# Engineering an antibody Fv against an NTF2-related export protein

The target is an NTF2-related export protein from the fungal order Pezizales, and the sequence shown may be a single domain of it. The site considered here combines helix, strand and loop residues.

Target sequence: MANSNGSKESHIRLAAEGAKRFVETYYPALNSDRTALASFYHPAASIVWNGNPIASGEAFAAFFASMPDSHYDVQSYDAQPMQFDVKGSCSFVLIVSGSVKYGELKEQRGFSETFVLKPVEVQPTRYLISTQGFRLVV

Starting Fv: VH: QVQLVQSGAEVKKPGASVKVSCKASGYKIIRHQMNWMRQAPGQGLEWMGWIFRMILADKYADKFQGRVTFTLDTSISTAYMELSRLRSDDTAVYYCARRGEGTGSLEYWGQGTLVTVSS VL: DVVMTQSPLSLPVTLGQPASISCRSSQSLLNSKGNELLHWYLQKPGQSPQLLIYKGSNRASGVPDRFSGSGSGTDFTLKISRVEAEDVGVYYCMQTLKASHTFGQGTKLEIK

All structures and binding outcomes here are computational estimates, and none has been measured. Binder residues are labelled VH or VL and numbered sequentially along each chain, without an antibody numbering scheme. Each round mutates the parent sequence, meaning the best design so far.

## Round 1

If the starting Fv receives VH p.Ala57Ile and VL p.Ser32Tyr, it is predicted to bind less strongly. Both mutations enlarge small side chains, in CDR-H2 and CDR-L1 respectively. Neither Fv can be placed reliably on the target, so contacts cannot explain the loss. Both mutations are dropped.

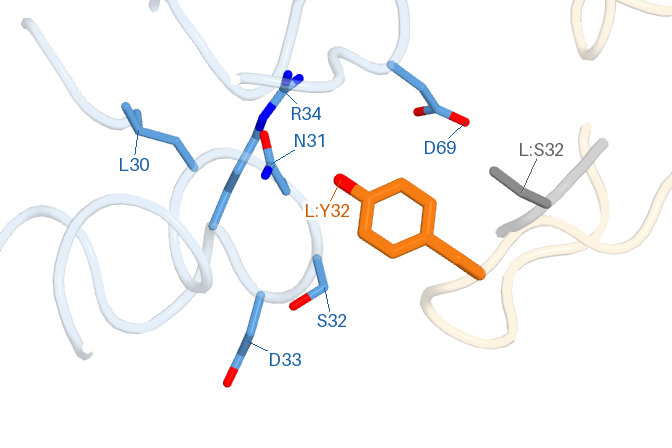
VL p.Ser32Tyr is shown with the old side chain gray, the new one orange, and target residues including Asn31, Asp33 and Arg34 blue. In every panel, a dashed line is a polar contact in that particular model; some don't hold up in repeat predictions, and the text doesn't count them.

## Round 2

The computed reading of VH p.Arg31Gln with VH p.Phe52Tyr is probably no real difference in affinity. CDR-H1 loses a positive charge and CDR-H2 gains a hydroxyl, but the binding geometry remains uncertain. The parent sequence stands.

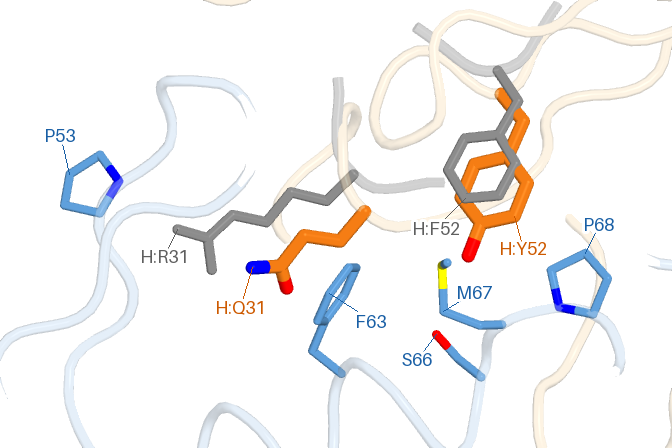
VH p.Arg31Gln and p.Phe52Tyr appear with target Phe63, Met67 and Pro68.

## Round 3

The variant with VH p.Met54Leu and VL p.Ala99Leu is set against the parent sequence, and its predicted binding is inferior. Branched leucines replace a flexible methionine in CDR-H2 and a small alanine in CDR-L3. Without a dependable complex, the cause is unclear. Neither is kept.

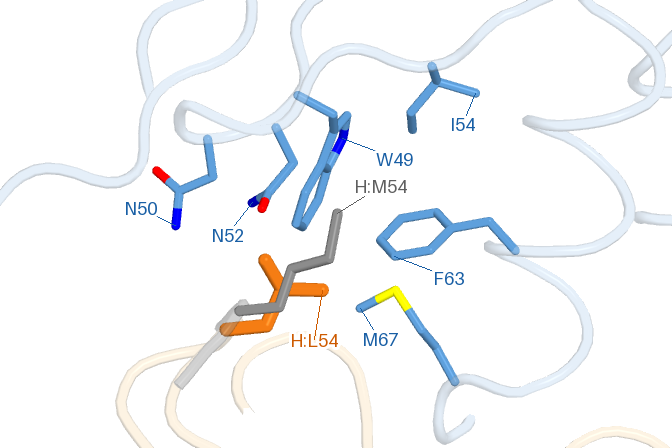
VH p.Met54Leu is drawn with target Trp49, Asn52 and Phe63.

## Round 4

All told, the VH p.Glu101Phe variant is expected to bind about as well as the parent sequence. Exchanging a CDR-H3 carboxylate for an aromatic ring does not by itself define a binding mode, and the parent sequence is retained.

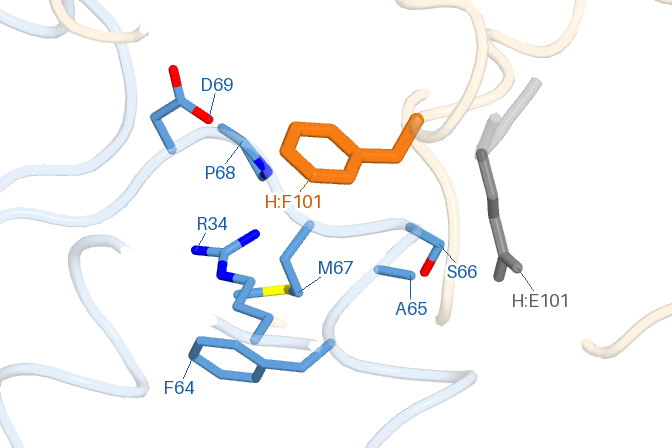
VH p.Glu101Phe appears with target Ser66, Met67 and Pro68, the old binder superimposed on the new pose.

## Round 5

If the parent sequence receives VH p.Arg31His, p.Phe52Asp and p.Glu101Arg, it is predicted to bind less strongly. These mutations redistribute charge across all three VH CDRs and remove an aromatic ring. No trustworthy contacts are available to explain the result, and the set is discarded.

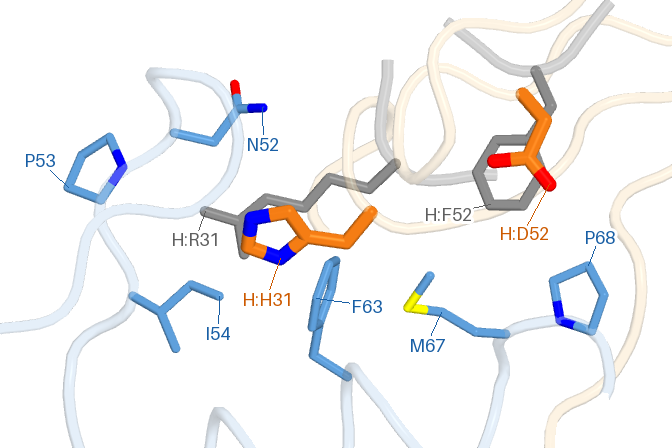
VH p.Arg31His and p.Phe52Asp are shown with target Ile54, Phe63 and Met67.

## Round 6

The computed reading of VL p.Arg59Leu is probably no real change in affinity. A positive CDR-L2 side chain becomes hydrophobic, and the orientation of the Fv stays unresolved. The mutation is not adopted.

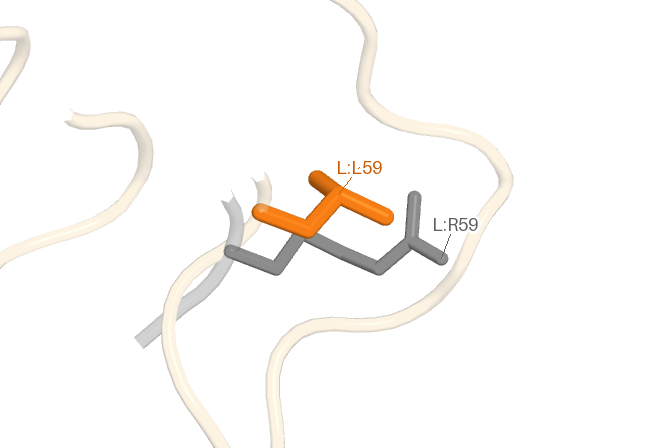
VL p.Arg59Leu is shown with no target residue near enough to draw.

## Round 7

Set against the parent sequence, the VH p.Phe52Tyr variant has inferior predicted binding. The added hydroxyl is thus unfavorable on its own, although the models are too uncertain to show why. The neutral result in round 2 suggests that VH Gln31 offsets this cost. VH Phe52 stays.

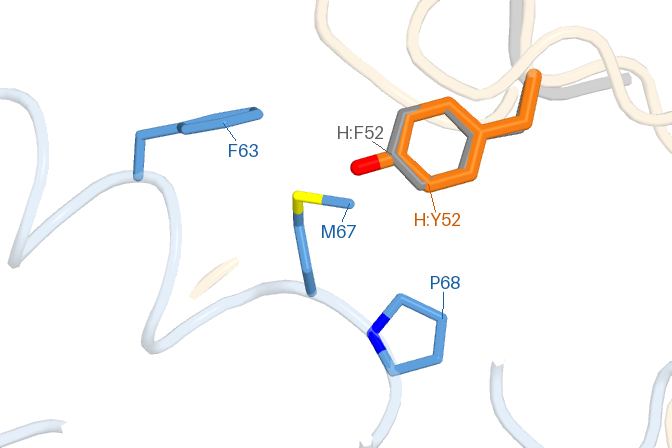
VH p.Phe52Tyr is drawn with target Phe63, Met67 and Pro68.

## Round 8

All told, the variant with VH p.Met54Phe and p.Glu101Phe is predicted to bind more strongly. A well-defined complex now emerges. In CDR-H2, VH Phe54 nestles among target Trp49, Asn52, Ile54, Phe63, Phe64 and Met67, with a backbone hydrogen bond to target Asn50. In CDR-H3, VH Phe101 lies against target Ser66, Met67 and Pro68.

Both rings plausibly shield largely nonpolar surface from water. VH Phe101 alone is neutral in round 4, so VH Phe54 appears to contribute here, though it may need its partner. The double mutant becomes the parent sequence.

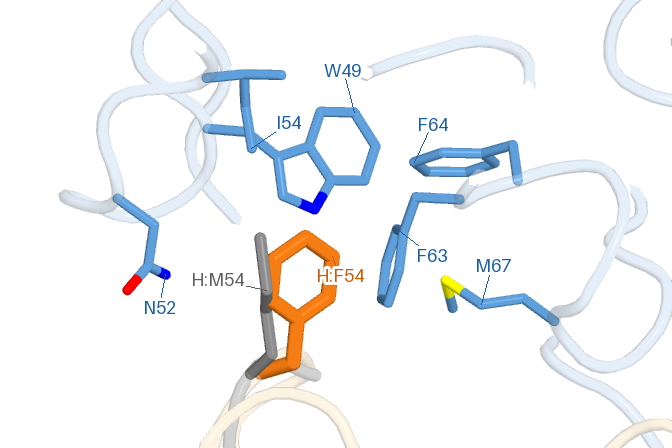
VH p.Met54Phe appears with target Trp49, Ile54, Phe63, Phe64 and Met67.

## Round 9

If the parent sequence receives VH p.Phe54Leu, p.Ile55Glu and p.Leu56Ile, it is predicted to bind far less strongly. Beforehand, VH Phe54 occupies the hydrophobic patch, VH Ile55 meets target Tyr102, and VH Leu56 meets target Asn50 and Leu136. The latter two binder residues also form backbone hydrogen bonds to target Arg109.

Afterward, the Fv has no reliable placement. A carboxylate in nonpolar surroundings, flanked by reshaped side chains, could unseat CDR-H2, but the individual effects cannot be separated. All three mutations are rejected.

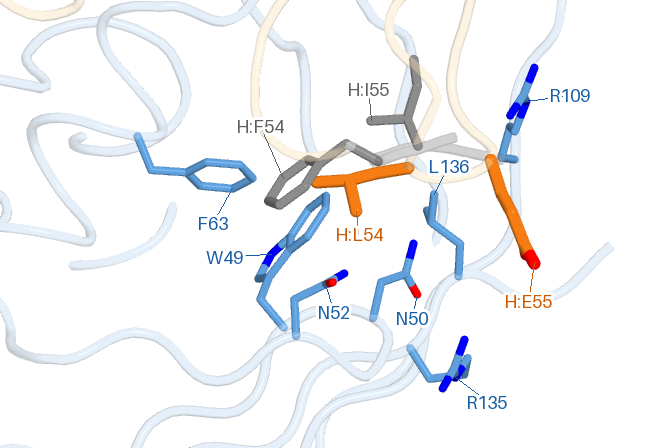
VH p.Phe54Leu and p.Ile55Glu are shown with target Trp49, Phe63, Arg109 and Leu136.

## Round 10

The computed reading of VH p.Arg31Trp, p.Phe54Met and p.Gly100Asn is probably a gain in affinity. Where VH Arg31 contacts target Phe63, tryptophan reaches target Ile54 as well. The restored VH Met54 covers less than the ring does, but keeps target Trp49, Asn52 and Phe63 and the backbone bond to Asn50. VH Ile55 gains contact with target Met67, while VH position 100 makes no consistent contact as either residue.

The broad indole may compensate for the smaller methionine, although no mutation is isolated here. This variant becomes the parent sequence.

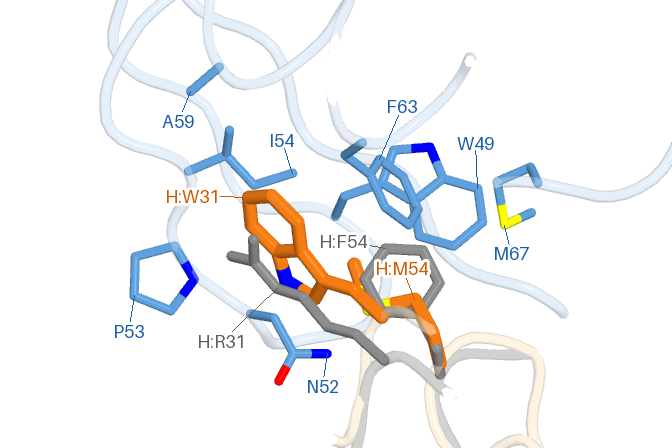
VH p.Arg31Trp and p.Phe54Met appear with target Trp49, Ile54, Phe63 and Met67.

## Round 11

The variant with VH p.Met54Asp and VL p.Lys98His is set against the parent sequence, and its predicted binding is far inferior. The modelled complex is no longer dependable. In the parent sequence, VL Lys98 in CDR-L3 only grazes target Glu104, whereas VH Met54 rests against target Trp49 and Phe63. The cost of burying aspartate beside those rings is the likelier cause, though the paired change leaves this unproven. Both mutations are dropped.

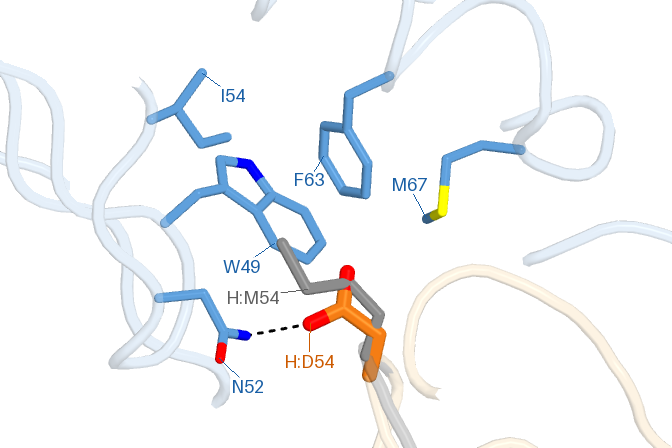
VH p.Met54Asp is drawn with target Trp49, Ile54 and Phe63.

## Round 12

All told, the variant with VH p.Trp31Tyr, p.Asn100Asp and p.Glu107Asp is expected to bind more weakly. VH Tyr31 retains target Phe63 but loses target Ile54, perhaps because its smaller ring spans less surface. Neither CDR-H3 position engages the target consistently before or after, yet indirect effects on charge or loop shape remain possible. The parent sequence stands.

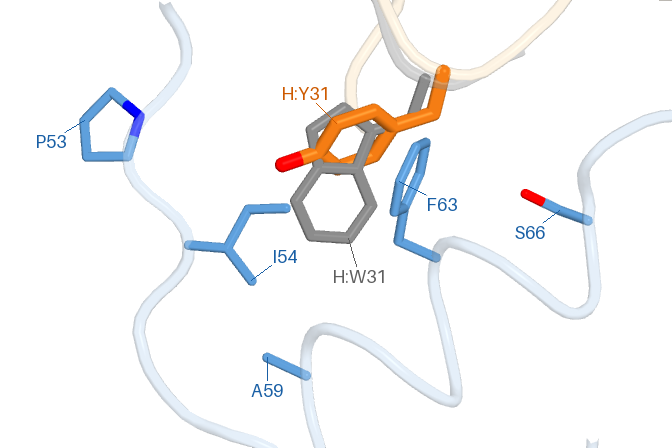
VH p.Trp31Tyr is shown with target Ile54, Ala59 and Phe63.

## Round 13

If the parent sequence receives VL p.Ser32Asp, it is predicted to bind more strongly. The CDR-L1 serine has no persistent partner, while aspartate just brushes target His71. A carboxylate near histidine may offer a favorable polar interaction, but so marginal a contact explains the gain only tentatively. The mutation is carried forward.

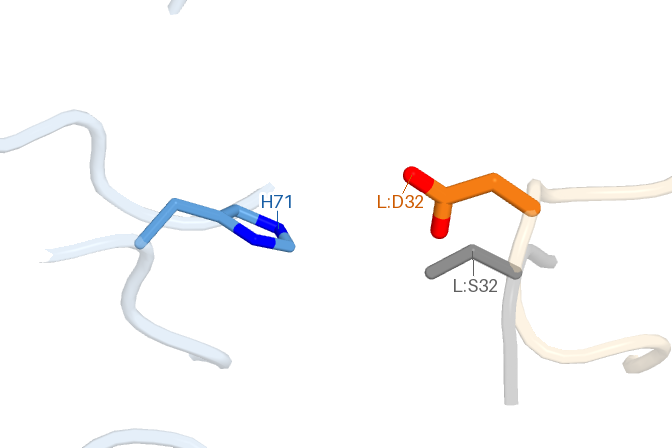
VL p.Ser32Asp appears with target His71.

## Round 14

The computed reading of VH p.Ile30Leu with VL p.His101Leu is probably a gain in affinity. In CDR-H1, isoleucine only skims target Asn52, whereas leucine, branching farther from the backbone, settles against it. In CDR-L3, the new leucine gives up histidine's faint contact with target Glu104.

Elsewhere, VH Trp31, Met54 and Leu56 gain contacts with target Ala62, Ile54 and Asn50, respectively. VL Lys98 also ceases to lie near the like-charged target Lys106. Closer seating and reduced repulsion may explain the gain, which belongs to the pair. Both mutations are kept.

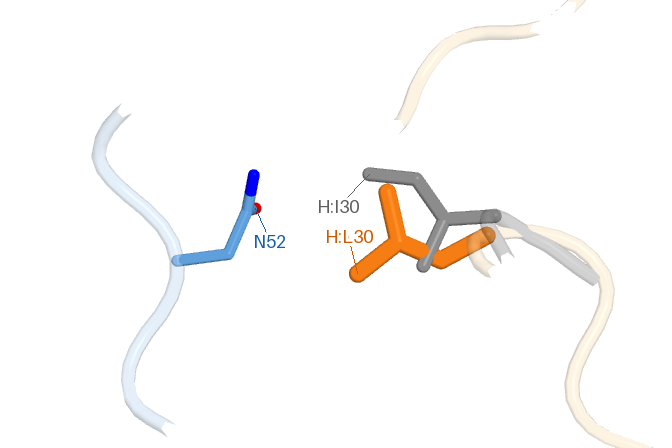
VH p.Ile30Leu is drawn with target Asn52.

## The resulting design

The round 14 variant is the best overall, with a confidently modelled interface and far better predicted binding than the starting Fv. It carries VH p.Ile30Leu, p.Arg31Trp, p.Gly100Asn and p.Glu101Phe, together with VL p.Ser32Asp and p.His101Leu.

Final Fv: VH: QVQLVQSGAEVKKPGASVKVSCKASGYKILWHQMNWMRQAPGQGLEWMGWIFRMILADKYADKFQGRVTFTLDTSISTAYMELSRLRSDDTAVYYCARRNFGTGSLEYWGQGTLVTVSS VL: DVVMTQSPLSLPVTLGQPASISCRSSQSLLNDKGNELLHWYLQKPGQSPQLLIYKGSNRASGVPDRFSGSGSGTDFTLKISRVEAEDVGVYYCMQTLKASLTFGQGTKLEIK

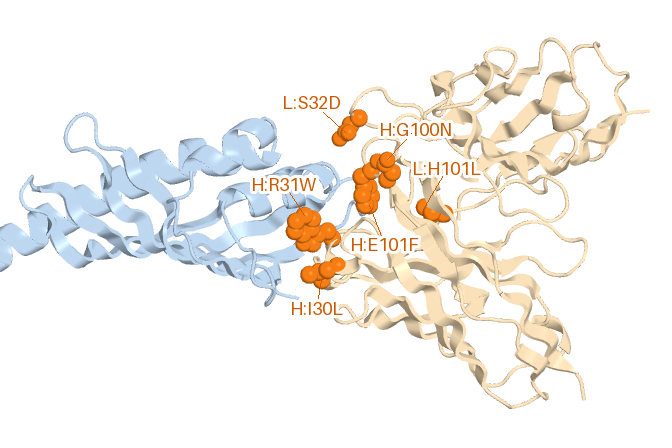
The whole final complex shows the target in pale blue, the binder in pale orange, and side chains that differ from the start as orange spheres.

## What this target wants from a binder

The predictions favor a largely hydrophobic interface centered on CDR-H2. VH position 54 suits methionine or phenylalanine against target Trp49 and Phe63. Aliphatic VH Ile55 and Leu56 continue that surface, and backbone hydrogen bonds tie the loop to target Asn50 and Arg109.

Around this core, the favored design places aromatic side chains: VH Trp31 on target Ala62 and Phe63, VH Phe52 and Phe101 on target Met67 and Pro68, and VH Trp50 on target Leu105. At the rim, VH Leu30 meets target Asn52, VL Lys33 and Leu37 meet target Asp69 and Glu104, and aspartate is preferred to serine at VL position 32.

The predictions disfavor tyrosine at VH position 52, at least in the starting background. They also argue against acidic residues at VH positions 52, 54 and 55, leucine at VH position 54, and shrinking VH Trp31 to tyrosine, although these warnings rest on mutations made in combination.